The target is a cytoplasmic protein from Brucellaceae, or possibly one domain of it: MSAILQQEKQLFLENRKEDALQAAQSVAIQLSCGIDLQQALNAPAEKRASIAAKLTRLIKRERLKGLNKHWSYDINRHIALKQAQTRLLQLL

The starting design is an 88-residue minibinder: DKEKIKKLVKYFKKVAESEEYDEEEIESFLKSQGLDENFIDDFLDILAVFIAMGKDKFKKMFISFAKHYFPDSYEELLKLMDKILDEQ

In silico complex, binder last:
Amino acid sequence: MSAILQQEKQLFLENRKEDALQAAQSVAIQLSCGIDLQQALNAPAEKRASIAAKLTRLIKRERLKGLNKHWSYDINRHIALKQAQTRLLQLL
Amino acid sequence: DKEKIKKLVKYFKKVAESEEYDEEEIESFLKSQGLDENFIDDFLDILAVFIAMGKDKFKKMFISFAKHYFPDSYEELLKLMDKILDEQ
């Protein structure tokens, strides 16, 4: 069975799930670190930079947990933080 | 290009399979290859997912990384990563 065909099917399904996950990830980032992503995206540039710096610190902390196989590592939290940072930096 | 991509993927596998890692050593190597701080941070985040969760879980983050840094060749990068990670 071709790995390429399986990968294409997975990418299609992930695109449809991506839209739903972005909404859920906005809720997840609020619950995990108290960041309202929509409010942050609409904030003045200085506040967006402050929130981006907070995201950088939280990402580095979760990264270290993963690198050390820490029991509290949360892949969904790690991904949500990275995605929030990416969206916020696109506006800076 | 393709040769730099191959070197990066092989380095990723080497570090991911190591029982000991040194974040400073990894950063120094990547800087010596001319990679900027943003690339290095994203590389380390992907490595953390791979180490903590294994090769099946890191692919979503790696796909985003590949599309961002290698938009014209990310499909080749994905195939190469799959091939190299399946070689044990």

The site is mostly helical, taking in target R63, G66, L67, N68, I75, H78, I79 and K82, along with loop residues K69 and Y73. The binder meets it mainly through its third helix. All structures here, and all verdicts on whether binding rises, falls or holds, come from computation rather than measurement.

Binder L78, in the fifth helix, has no lasting contact with the target. What's the likely effect of L78I?

Prediction: Likely no real change in binding. I78 also stays clear of the target, which probably explains why the swap matters so little. The starting sequence remains the working design.

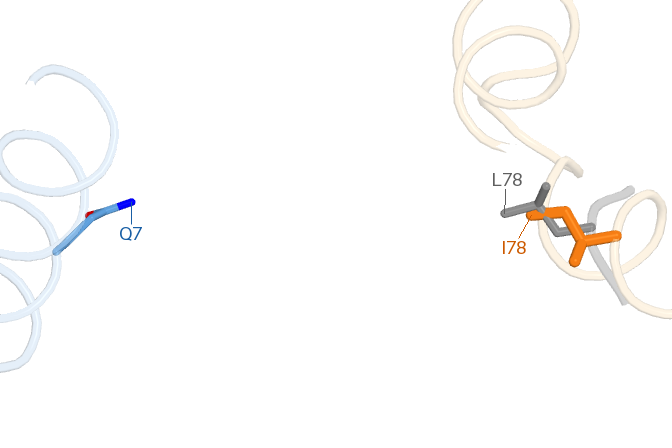
L78I near target Q7, with the old side chain in gray, the new one in orange and the target in blue. Each close-up shows one of several predicted models, with close polar atoms joined by dashes; the text follows the consensus of the predictions, so the two can differ.

Binder L44, in the third helix, rests against target R63. Does L44A leave affinity intact?

Prediction: No, affinity drops sharply, and the binder finds no reliable placement. Alanine is probably too short to cover the hydrocarbon stem of the arginine. L44 stays.

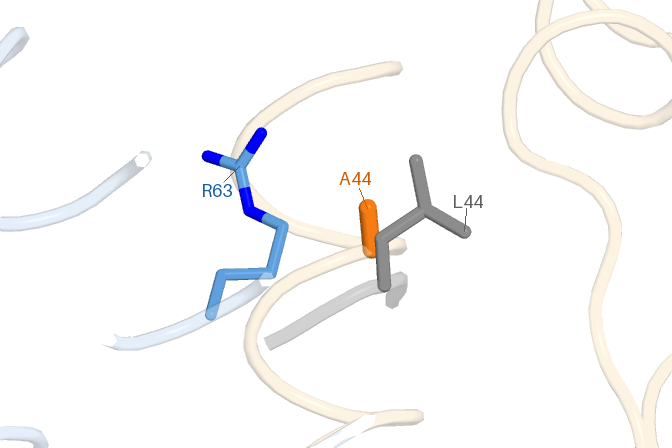
L44A with target R63.

Binder Y21, in a loop, touches target L67 and hydrogen-bonds to target N68, while binder K79 makes no regular contact. Is the Y21F/K79S variant an improvement or a regression?

Prediction: Neither; it binds on par. F21 keeps the contact with target L67 but loses the hydrogen bond, and S79 is off the interface, so the tyrosine hydroxyl seems dispensable. Neither mutation is kept.

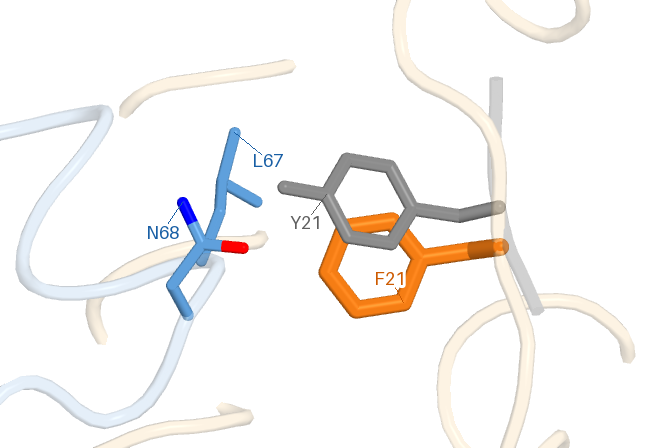
Y21F with target L67 and N68.

Binder D45, in the third helix, forms salt bridges with target R63 and K82 and hydrogen-bonds to target H78. What's the likely effect of D45N?

Prediction: Likely a loss in binding. N45 hydrogen-bonds to target R63 and H78, but its salt bridges are gone, and a new one from binder D41 to target K82 does not compensate. This basic patch appears to want a negative charge, so D45 stays.

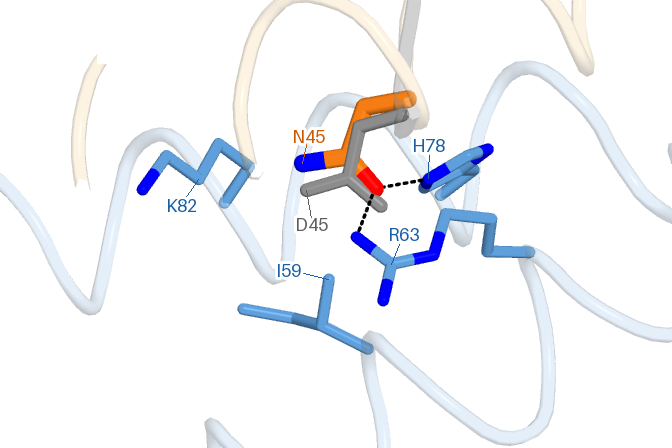
D45N with target I59, R63, H78 and K82.

Does L44M, replacing the binder leucine that lies on target R63, preserve affinity?

Prediction: Yes, affinity is about the same. M44 still covers target R63, presumably because it has the reach that alanine lacks. The salt bridge from binder E23 to that arginine disappears at no evident cost. The working design is unchanged.

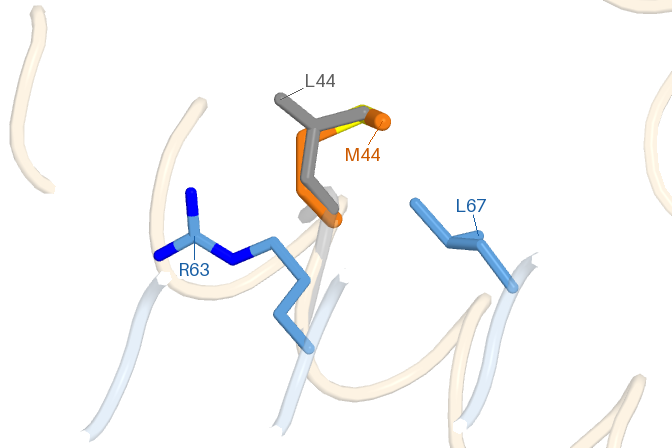
L44M with target R63 and L67.

Binder I51, in the third helix, leans on target L67 and K69. Does I51L, combined with L44I opposite target R63, improve or weaken binding?

Prediction: It weakens it severely, leaving no convincing complex. Both swaps preserve size and hydrophobicity, so shape may matter, for instance isoleucine's branch close to the backbone at position 44. Either could be responsible, and both are dropped.

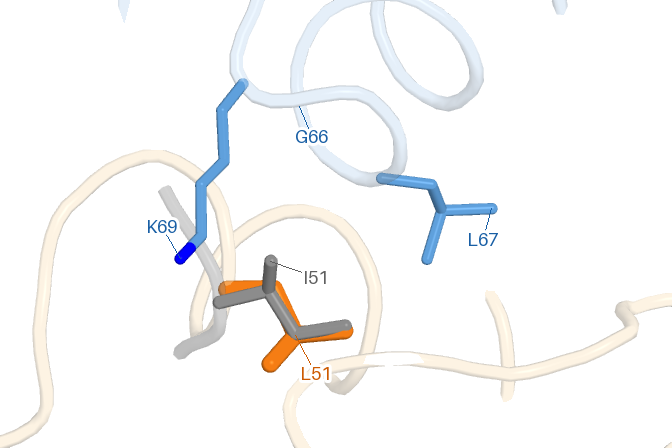
I51L, laid onto the earlier design's pose, with target G66, L67 and K69.

Binder L47, also in the third helix, makes a hydrophobic contact with target L67. What's the likely effect of L47Q?

Prediction: Likely weaker binding. Q47 only grazes target L67, and its polar amide is probably a poor partner for a leucine. L47 is retained.

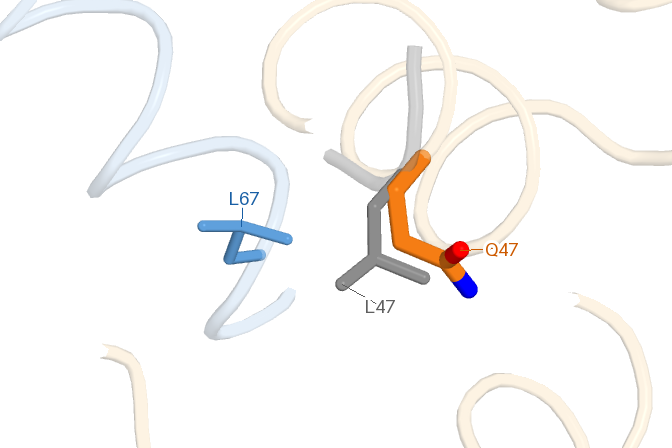
L47Q with target L67.

Does affinity survive L47S, at the same binder position facing target L67?

Prediction: No, it falls steeply, and the binder's position becomes uncertain. Serine is short as well as polar, so it plausibly gives up even the light contact that glutamine offers. The mutation is discarded.

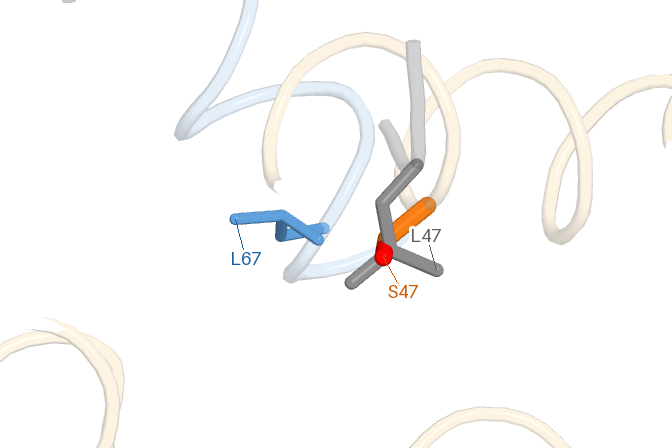
L47S with target L67.

Binder E23, in the second helix, pairs with target R63, while binder D45 engages target R63, H78 and K82. Is E23Y/D45G a step forward or back?

Prediction: A long step back in binding, with no dependable docked structure. Two negative charges leave a basic site, and glycine may loosen the helix. The D45N result casts suspicion on position 45, but the effects cannot be separated. Neither mutation is kept.

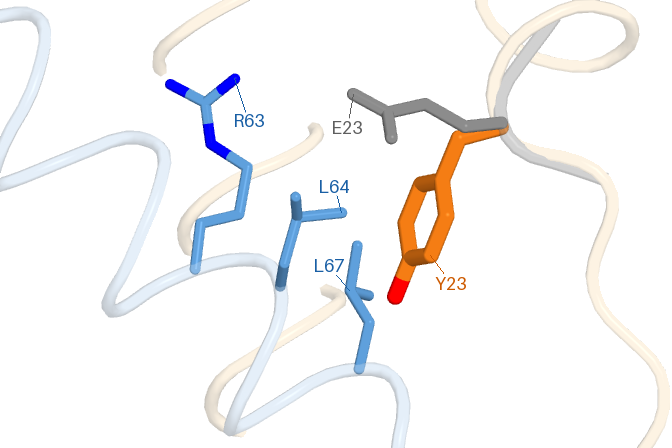
E23Y, laid onto the earlier design's pose, with target R63, L64 and L67.

Binder A52, in the third helix, sits against target G66 and Y73. What's the likely effect of A52V together with L47Q, opposite target L67?

Prediction: Likely a large loss in binding, with no well-defined complex. L47Q alone does less harm, so valine seems to add to the damage, perhaps by crowding the close approach to target G66. Both are set aside.

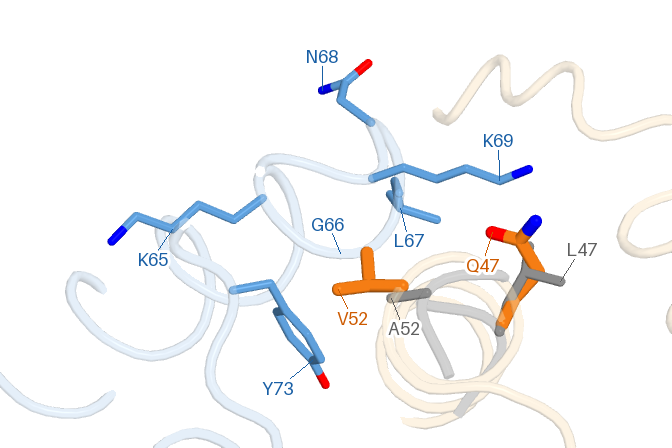
A52V and L47Q, laid onto the earlier design's pose, with target G66, L67, K69 and Y73.

Does E23Y/A52G, which replaces the binder's glutamate at target R63 and its alanine at target G66 and Y73, leave affinity intact?

Prediction: No, affinity drops heavily. Y23 settles on target L64 and L67, while G52 only brushes target Y73 and I75. Binder A48 leaves target R63, binder M53 leaves target Y73 and I75, and binder V49 and K57 reach target I79. The helix seems to shift, possibly for want of the alanine's methyl group, though either mutation could be the cause. The working design stands.

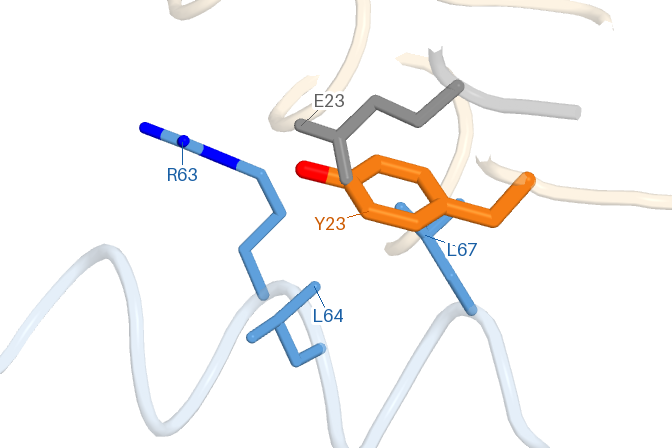
E23Y with target R63, L64 and L67.

In the third helix, binder D41 holds target R63 by a salt bridge and a backbone hydrogen bond, and binder M53 lies across target Y73 and I75. Is D41W/M53I an improvement or a regression?

Prediction: A major regression in binding; the complex cannot be modelled with confidence. Tryptophan trades a complementary charge for bulk, and isoleucine has less reach than methionine. Either might explain it, and neither is adopted.

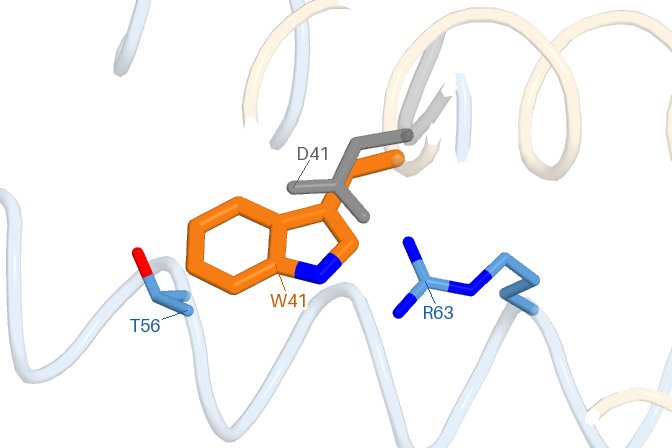
D41W with target T56 and R63.

What's the likely effect of I51R, at the binder position touching target L67 and K69?

Prediction: Likely a gain in binding. R51 still lies against target L67 and now hydrogen-bonds to its backbone. Arginine's long stem and polar tip probably let it do both jobs. Binder E23 loses its salt bridge to target R63, again apparently harmlessly. I51R enters the working design.

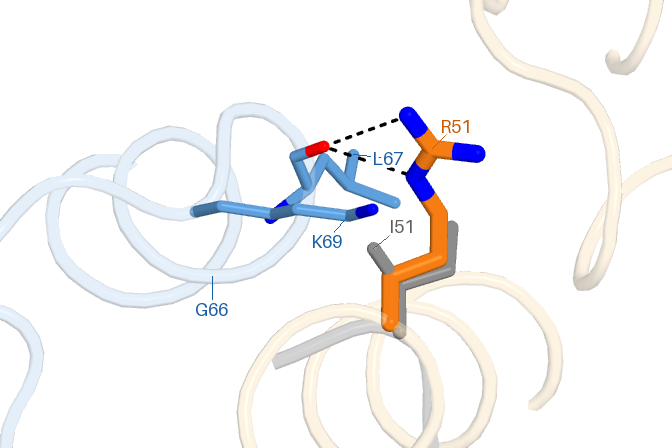
I51R with target G66, L67 and K69.

Binder Y21 now touches target L67 and N68, hydrogen-bonding to the latter, and binder D45 still engages target R63, H78 and K82. Does Y21F/D45A maintain affinity?

Prediction: No, affinity is much lower. F21 keeps its packing without the hydrogen bond, but A45 scarcely reaches the aspartate's partners. Binder D41 loses its backbone hydrogen bond to target R63, although binder E23 regains its salt bridge. Since Y21F was tolerated earlier, D45A is the likelier cause. Both are rejected.

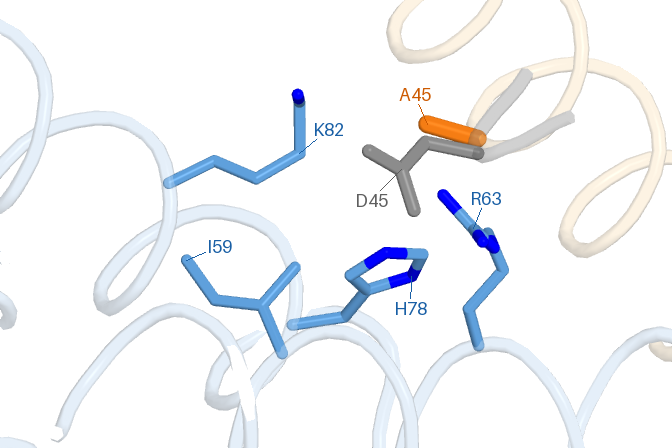
D45A with target I59, R63, H78 and K82.

Binder A48 nestles among target R63, G66 and L67, and binder R51 bonds to the backbone of target L67. Is A48S/R51Y better or worse than the working design?

Prediction: Far worse in binding, with no trustworthy placement. Serine may bring a hydroxyl into a tight nonpolar spot, and a rigid tyrosine may be unable to copy arginine's hydrogen bond. Their shares are unknown, and A48 and R51 remain.

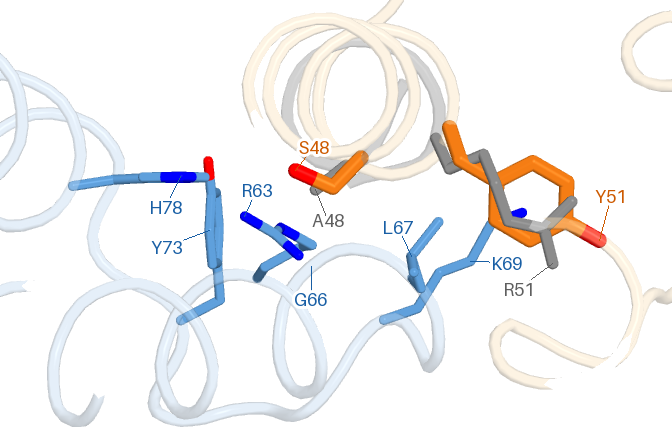
A48S and R51Y with target R63, G66, L67, K69, Y73 and H78.

Binder V49, in the third helix, touches target I75, while binder D86, in the fifth, has no persistent contact. What's the likely effect of V49A/D86A?

Prediction: Likely stronger binding. A49 still meets target I75, A86 stays off the interface, and binder M61 gains a contact with target K82. The smaller residue at 49 may let the fourth helix draw closer, but an indirect effect of D86A is also possible. Both are carried forward.

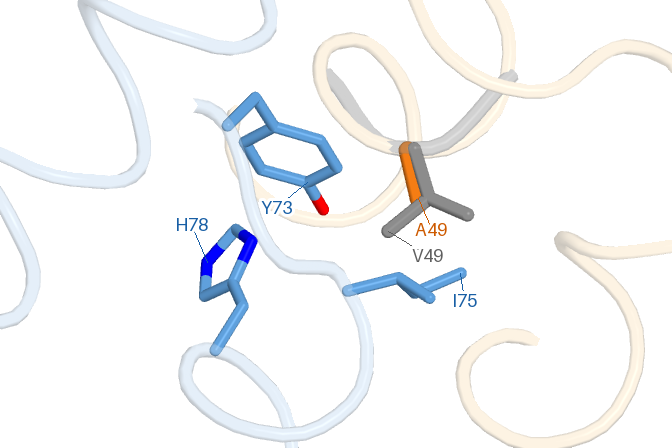
V49A with target Y73, I75 and H78.

The best design carries V49A, I51R and D86A: DKEKIKKLVKYFKKVAESEEYDEEEIESFLKSQGLDENFIDDFLDILAAFRAMGKDKFKKMFISFAKHYFPDSYEELLKLMDKILAEQ

It is predicted to bind far better than the start, with a confidently modelled interface. Its fourth helix takes part, with binder K60 on target I79 and binder M61 on target H78, I79 and K82.

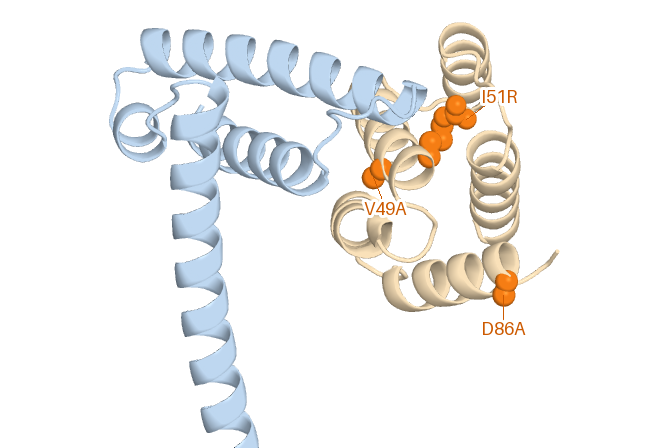
The whole final complex, with the target in pale blue, the binder in pale orange and side chains that differ from the start as orange spheres.

What does this target want from a binder?

The predictions favor a helix that offers acids to target R63 and K82, with aspartate at binder position 45 supported by D41 and D42. They favor leucine or methionine at binder 44 to cover target R63, and leucine at 47 against target L67. Arginine suits binder 51, where it bonds to the target backbone despite the like charge of nearby target K69. Alanines at binder 48, 49 and 52 and methionine at 53 fit the surface around target G66, Y73 and I75, though these positions were only varied in paired mutations. The binder's Y21 hydroxyl and E23 salt bridge look optional. The clearest things to avoid are removing the charge at binder 45, shrinking 44 to alanine and making 47 polar.